# Mutating a Helical Minibinder Against a Spirochaetia Phosphoesterase

The starting design is a 74-residue minibinder that rests its first two helices against a phosphoesterase from Spirochaetia.

Target sequence: MLPTLILASDIHGSAFALHLLVGRAKQYQAEKILIAGDLCPPDSPEFRTLLTQEAETLLVRGNCDGSYEFSNAKIHLPPLVQRLQWGERTLVMTHGDRFPSPYGLDMKTGDIFISGHTHTPHLARQEDGIITINPGSTTFPRTPLGPTYALLFEEGISIRSLDDDRPLPSMQYYFM

Starting binder sequence: MKKYEEAFLYGRLDFAQVIKNDPKSPRMREMARHHAEQIVAFFKRQGLEDTEDFRENLKLIEELEKEIERRVRE

Structure prediction before any mutation:
């Protein structure tokens, strides 16, 4: 059985948003929370505890993530790109500012490209079979759909409202 | 009750970060307003807007917003 993963992005230092996200991870028994950049951590023990002790997290560096801020928050500065094997699929996560698409990232049909940056949810299967997803922002959404996150589970992908966990319209993709 | 106490605590921490960083910045004031709106929207989506708990938390958020305004004038 494949583990459930939470996909999120653009947290911008909000302990409120991170707390809600950790609650979703517990609700779905997610193995990890993947955060596609712009974590922007404050120097806050409460934020650090949520991020490092109440959930297992995997991070990439966003355009607002600085080495000084991460050092002050006592969190290691993450790389620009993360790769994770999930069953037979490779998950490639970037923030989307430097690597806005799968191009040049050695991805194949069935792989999943995860990005943030735009604060706008997106989910599509590309012509070459790569699945692209942006979970939107947990904190500063740029659409009337409100704050969002995504579930990656054995049957597929669902982008959902962080506040009430309703699936967003037309933002589900089920694997074959 | 206990289910939402932590959410309010973390909302207060977001406001405290605004006060700590630069309450006189127009950008920081906008962020504080956004955080207040996010918290209110969260409780409304939970169906809690007509409860005594929501009204109490809203009052505390308003007091925090007034504190930011006072520090702006200093």
């Amino acid at each position: 059985m494949l583990p459930t993963l939470i996909l999120a992005s653009d947290i911008h230092g909000s302990a409120f948003a991170l707390h809600l996200l950790v609650g979703r991870a517990k609700q779905y028994q997610a193995e990890k929370i993947l955060i596609a950049g712009d974590l922007c951590p404050p120097d806050s023990p409460e934020f650090r505890t949520l991020l490092t002790q109440e959930a297992e997290t995997l991070l990439v560096r966003g355009n607002c993530d600085g080495s000084y801020e991460f050092s002050n928050a006592k969190i290691h500065l993450p790389p620009l790109v993360q790769r994770l094997q999930w069953g037979e699929r490779t998950l490639v996560m970037t923030h989307g500012d430097r690597f806005p698409s799968p191009y040049g990232l050695d991805m194949k049909t069935g792989d999943i490209f995860i990005s943030g940056h735009t604060h706008t949810p997106h989910l599509a299967r590309q012509e070459d079979g790569i699945i692209t997803i942006n979970p939107g922002s947990t904190t500063f959404p740029r659409t009337p759909l409100g704050p969002t996150y995504a579930l990656l589970f054995e049957e597929g992908i669902s982008i959902r409202s962080l506040d009430d966990d309703r699936p967003l319209p037309s933002m589900q993709y089920y694997f074959m | 009750m206990k289910k939402y106490e932590e959410a309010f605590l973390y909302g207060r921490l977001d406001f405290a970060q605004v006060i700590k960083n630069d309450p006189k910045s127009p950008r920081m004031r906008e962020m504080a307003r956004h955080h207040a709106e996010q918290i209110v929207a969260f409780f409304k989506r939970q169906g809690l807007e007509d409860t005594e708990d929501f009204r109490e938390n809203l009052k505390l958020i308003e007091e925090l917003e007034k504190e930011i305004e006072r520090r702006v004038r200093e």

The binder's Ala7, Tyr10, Ile39 and Phe42 gather around target Phe16. From helix 1, Asp14 hydrogen-bonds to target Ser14 and the adjacent backbone, and Leu13 lies against target Glu46. From helix 2, Met31 and His34 meet target Phe140, and Arg45 pairs with target Asp163.

All structures and effects described here come from computation, not from experiment. Each variant is compared with its parent, the best design up to that point.

## 1. F42V

Phe42, on binder helix 2, packs against target Phe16 and Leu20. Valine here is predicted to be harmful. The variant cannot be placed reliably, but a short, branched side chain probably covers less of this hydrophobic patch.

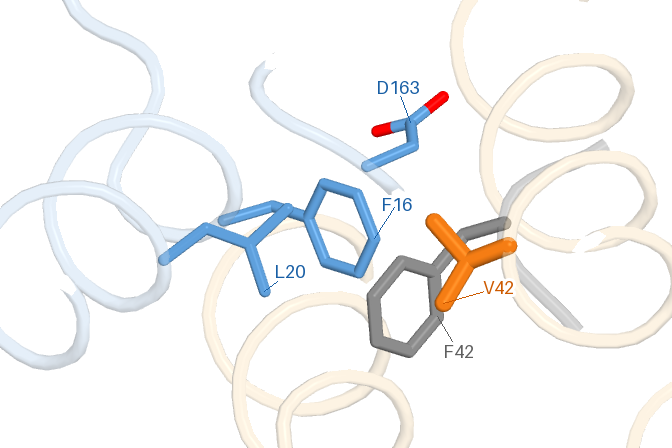
F42V overlaid on the parent's pose near target Phe16, Leu20 and Asp163, with the old side chain gray, the new one orange and target residues blue. These views use one predicted model apiece and draw its polar contacts as dashes; the text follows the consensus of the predictions, so the two can differ.

## 2. R45Y

Binder Arg45 lies against target Asp163 and Asp164, forming a salt bridge with the former. With tyrosine, predicted affinity decreases sharply. No dependable pose emerges, though losing a positive charge beside an acidic loop is a likely cause.

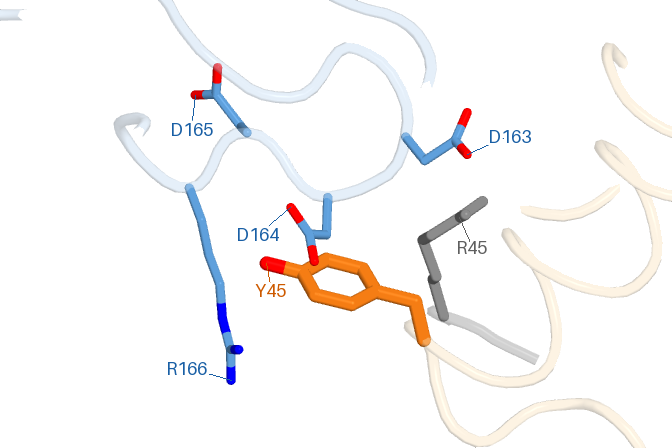
R45Y overlaid on the parent's pose, with target Asp163, Asp164, Asp165 and Arg166.

## 3. A7M

Ala7, on binder helix 1, touches target Phe16. Methionine is expected to hurt. Its contacts are uncertain, but a space that suits a methyl group may not accommodate a long side chain.

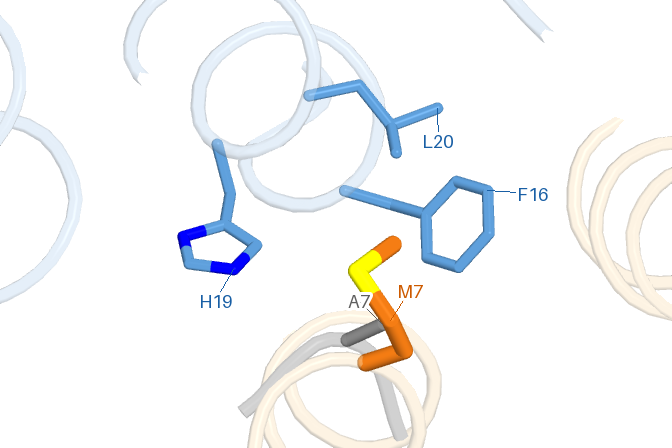
A7M with target Phe16, His19 and Leu20.

## 4. F8R

The binder's neighboring Phe8 has no consistent contact with the target. The arginine variant is a poorer predicted binder. Its placement is unresolved, and the contacts do not explain the loss.

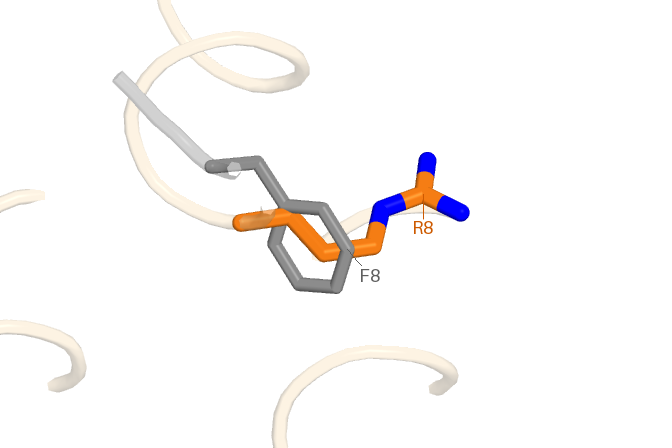
F8R, with no target residue near enough to show.

## 5. Q38E

Gln38, on binder helix 2, only grazes target Phe16, Thr138, Thr139 and Pro147. Glutamate is predicted to impair binding. The modelled complex is unreliable, but a negative charge may be poorly accommodated among these uncharged residues.

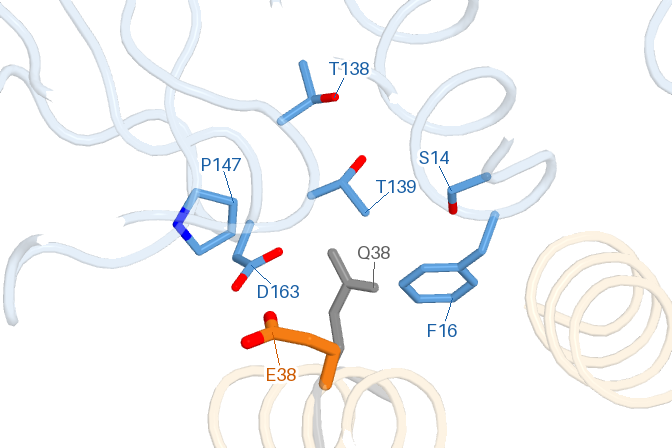
Q38E with target Ser14, Phe16, Thr138, Thr139, Pro147 and Asp163.

## 6. D14M

Binder Asp14 hydrogen-bonds to target Ser14 and to the backbone of target Ala15 and Phe16. Predicted affinity decreases with methionine. There is no trustworthy pose, but a nonpolar side chain presumably cannot replace these bonds at the start of a target helix.

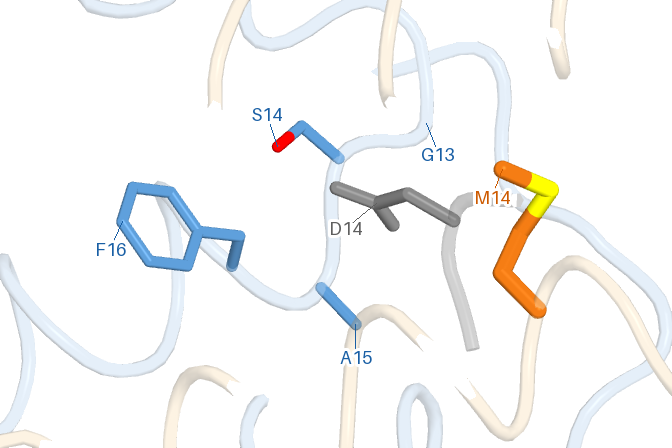
D14M with target Gly13, Ser14, Ala15 and Phe16.

## 7. L13N

Leu13, on binder helix 1, rests against target Glu46. Asparagine is predicted to improve binding greatly, and this variant becomes the parent.

Asn13 keeps the contact and adds a hydrogen bond, suggesting that an amide suits this carboxylate better than a hydrocarbon does. Other changes may contribute: binder Tyr10 gains a hydrogen bond to target His19, while binder His35 bonds to the backbone of target His12 and packs against Gly13. In exchange, binder Glu6 and Tyr10 lose their packing against target His19 and Leu50, respectively, and binder Asp14 loses its bond to target Ser14.

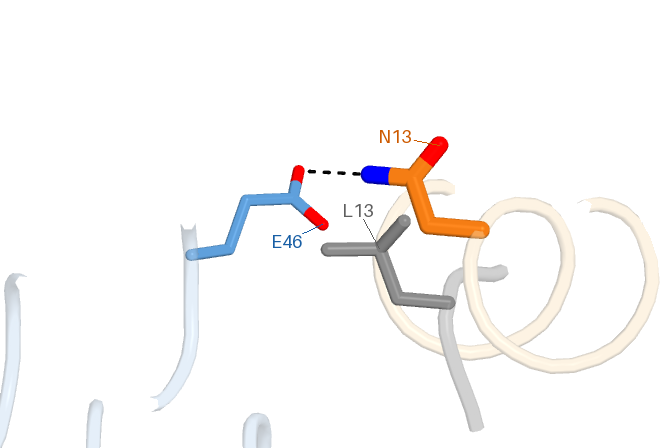
L13N with target Glu46.

## 8. Q46M

Gln46, on binder helix 2, makes only glancing contact with target Asp163. Methionine is expected to hurt considerably. It too only brushes the aspartate. Binder Tyr10 regains target Leu50, but binder Phe42 loses target Leu20. A nonpolar group may suit the acidic loop poorly and disturb nearby packing.

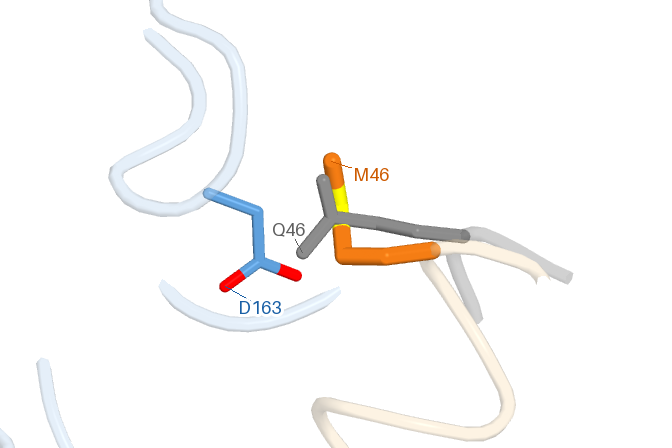
Q46M with target Asp163.

## 9. Q38E

In the L13N parent, binder Gln38 hydrogen-bonds to target Ser14 and packs against Thr139. In this setting, glutamate is predicted to be very harmful. No reliable pose results. Glutamate has glutamine's reach but adds charge and lacks its hydrogen-bond donor, which may matter more now that the position is engaged.

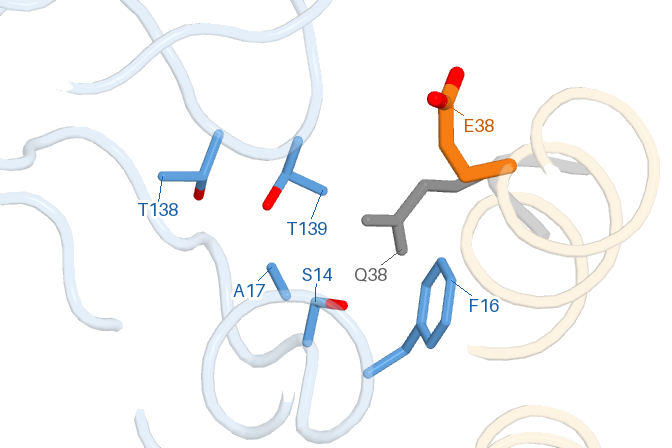
Q38E with target Ser14, Phe16, Ala17, Thr138 and Thr139.

## 10. E6R

Glu6, on binder helix 1, now scarcely reaches target His19. Reversing its charge with arginine gives a much poorer predicted binder. Arg6 packs against that histidine and binder Tyr10 regains target Leu50, so the contacts do not account for the decline. An electrostatic penalty is possible.

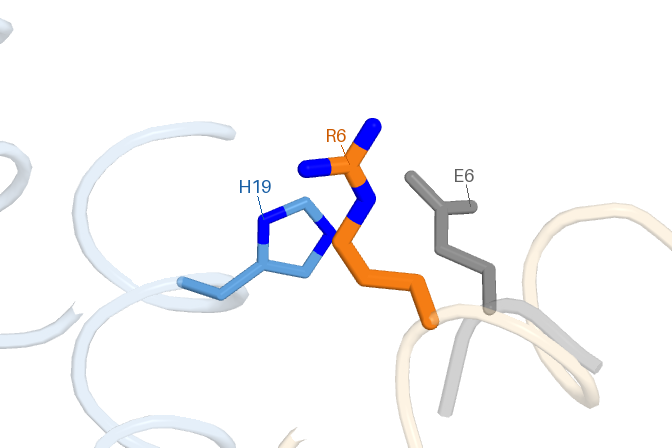
E6R with target His19.

## 11. A41G

Ala41, on binder helix 2, makes no lasting contact with the target. Glycine is predicted to be helpful, and the parent now carries L13N/A41G.

Gly41 has no steady contact either, but binder Gln46 now packs against target Asp163. Glycine usually destabilizes a helix, so the benefit may be indirect, perhaps a small adjustment in how helix 2 meets the acidic loop.

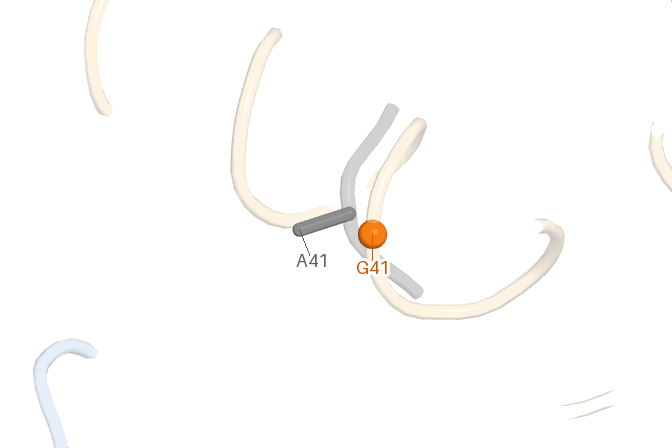
A41G, with no target residue near enough to show.

## 12. Q46M

Binder Gln46 sits against target Asp163 in this parent. On mutation to methionine, predicted affinity decreases steeply. Met46 keeps the contact, but binder Phe42 again loses target Leu20, and binder Gln38 loses its bond to the backbone of target Thr138. The repeated loss suggests that methionine alters the seating of helix 2.

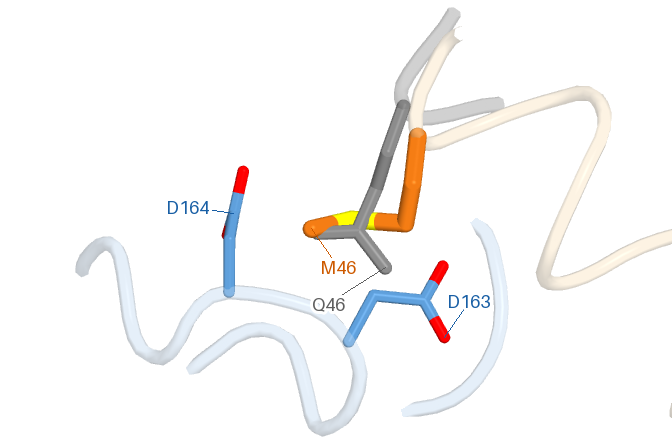
Q46M with target Asp163 and Asp164.

## 13. D14S

Binder Asp14 no longer has a steady partner on the target. Serine is predicted to impair binding severely.

The new serine hydrogen-bonds to target Ser44, and binder Ala7, Phe8 and Asn13 gain packing against target His19, Phe16 and Glu46, respectively. However, binder Tyr10 loses its packing against target Ala15 and Phe16 and its bond to His19. Aspartate may help set the binder's orientation in a way that neither serine nor methionine reproduces.

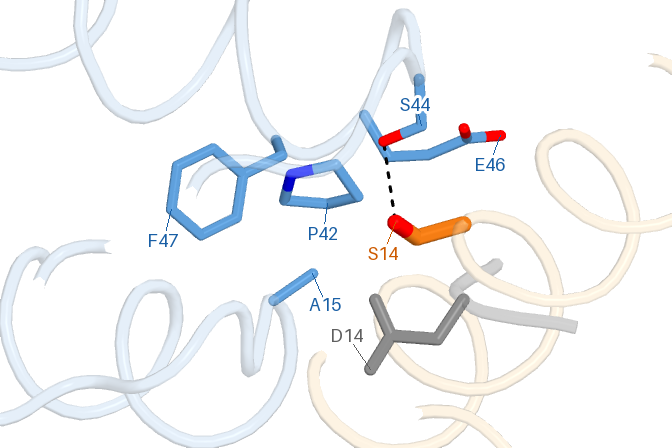
D14S with the parent overlaid on the variant's pose, near target Ala15, Pro42, Ser44, Glu46 and Phe47.

## 14. Q38N

Binder Gln38 hydrogen-bonds to target Ser14 and the Thr138 backbone, and lies against target Phe16 and Thr139. Asparagine, one methylene shorter, is expected to hurt substantially.

Asn38 bonds to the backbone of target Thr139 instead. Binder Asp14 regains target Ser14 and Ala15, but binder Tyr10 loses its bond to target His19, and binder His35 loses target His12 and Gly13. Together with Q38E, this suggests that both glutamine's length and its neutral amide matter.

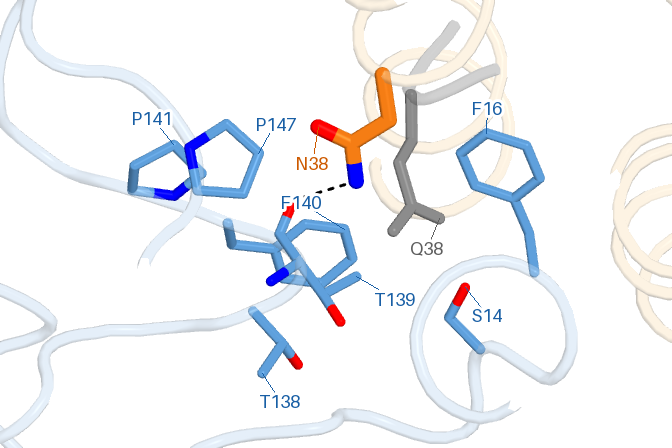
Q38N with nearby target residues, including Ser14, Phe16, Thr138 and Thr139.

## 15. Y10E

Binder Tyr10 covers target Ala15, Phe16 and His19 and hydrogen-bonds to the histidine. The glutamate variant is a far poorer predicted binder. Its pose is uncertain, but it probably sacrifices aromatic packing and brings a charge to a largely nonpolar surface.

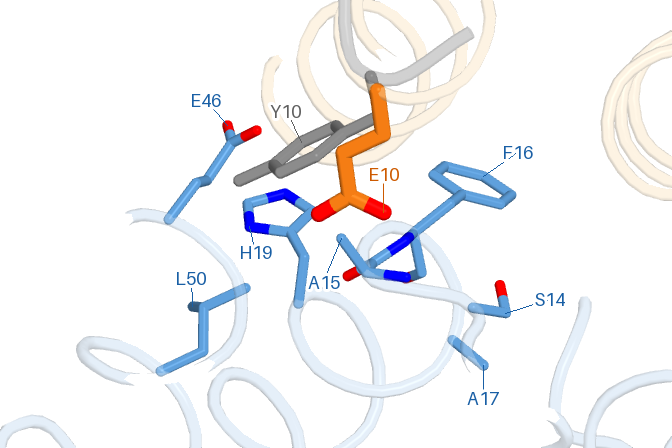
Y10E overlaid on the parent's pose, with target residues including Ala15, Phe16 and His19.

## 16. Q46F

The parent's Gln46 contacts target Asp163. Phenylalanine is predicted to be strongly harmful. The complex cannot be modelled with confidence, but as with methionine, a hydrophobic side chain seems ill suited to this acidic loop.

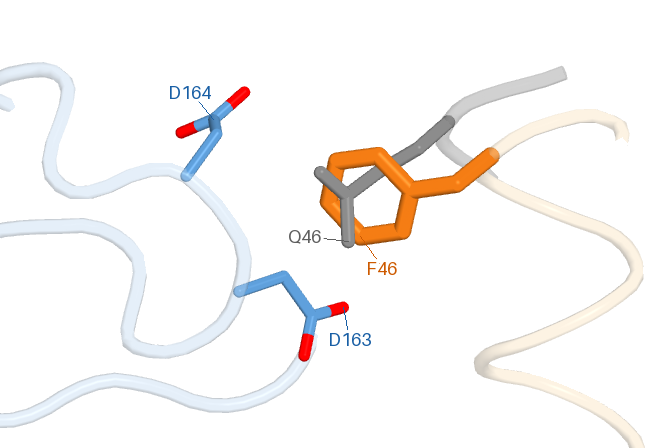
Q46F with target Asp163 and Asp164.

## 17. H35D

His35, on binder helix 2, hydrogen-bonds to the backbone of target His12 and lies against target Gly13 and Ser14. With aspartate, predicted affinity decreases greatly. No clear pose emerges, although a shorter, negatively charged side chain is unlikely to reproduce the ring's bonding and packing.

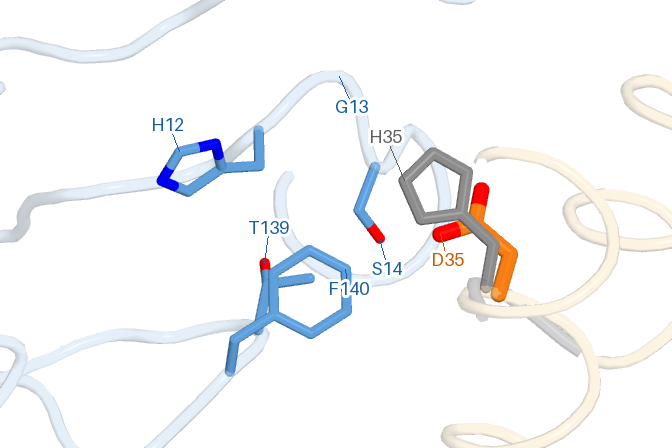
H35D overlaid on the parent's pose, with target His12, Gly13, Ser14, Thr139 and Phe140.

## The final design and what the target favors

The best design is L13N/A41G, a far better predicted binder than the starting design, with a confidently modelled interface.

Final binder sequence: MKKYEEAFLYGRNDFAQVIKNDPKSPRMREMARHHAEQIVGFFKRQGLEDTEDFRENLKLIEELEKEIERRVRE

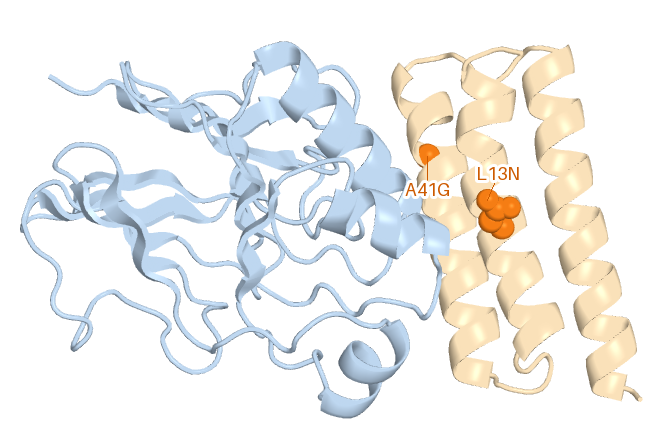
The final complex, with the target pale blue, the binder pale orange and the mutated positions, Asn13 and Gly41, as orange spheres.

The predictions favor hydrophobic packing around target Phe16, supplied by a small residue at binder position 7, aromatic rings at 10 and 42, and Ile39. Binder Met31 and His34 cover target Phe140, although these two, like Ile39, are untested by mutation.

Around this core, the predictions favor closely matched polar side chains on the binder: Asn13 for target Glu46, His35 for the target's His12 backbone, and Gln38 for target Ser14 and the Thr138 backbone. Beside target Asp163, they favor a positive Arg45 and a polar Gln46. Binder Glu6, Phe8, Asp14 and Gly41 are preferred over the alternatives tried, despite having little direct contact in the final model.

The changes to avoid are acidic residues at binder positions 10, 35 and 38, a shorter amide at 38, a long side chain at 7, and hydrophobic residues facing the acidic loop. New contacts alone do not ensure higher predicted affinity, especially when the existing ones of binder Tyr10, His35 or Phe42 are lost.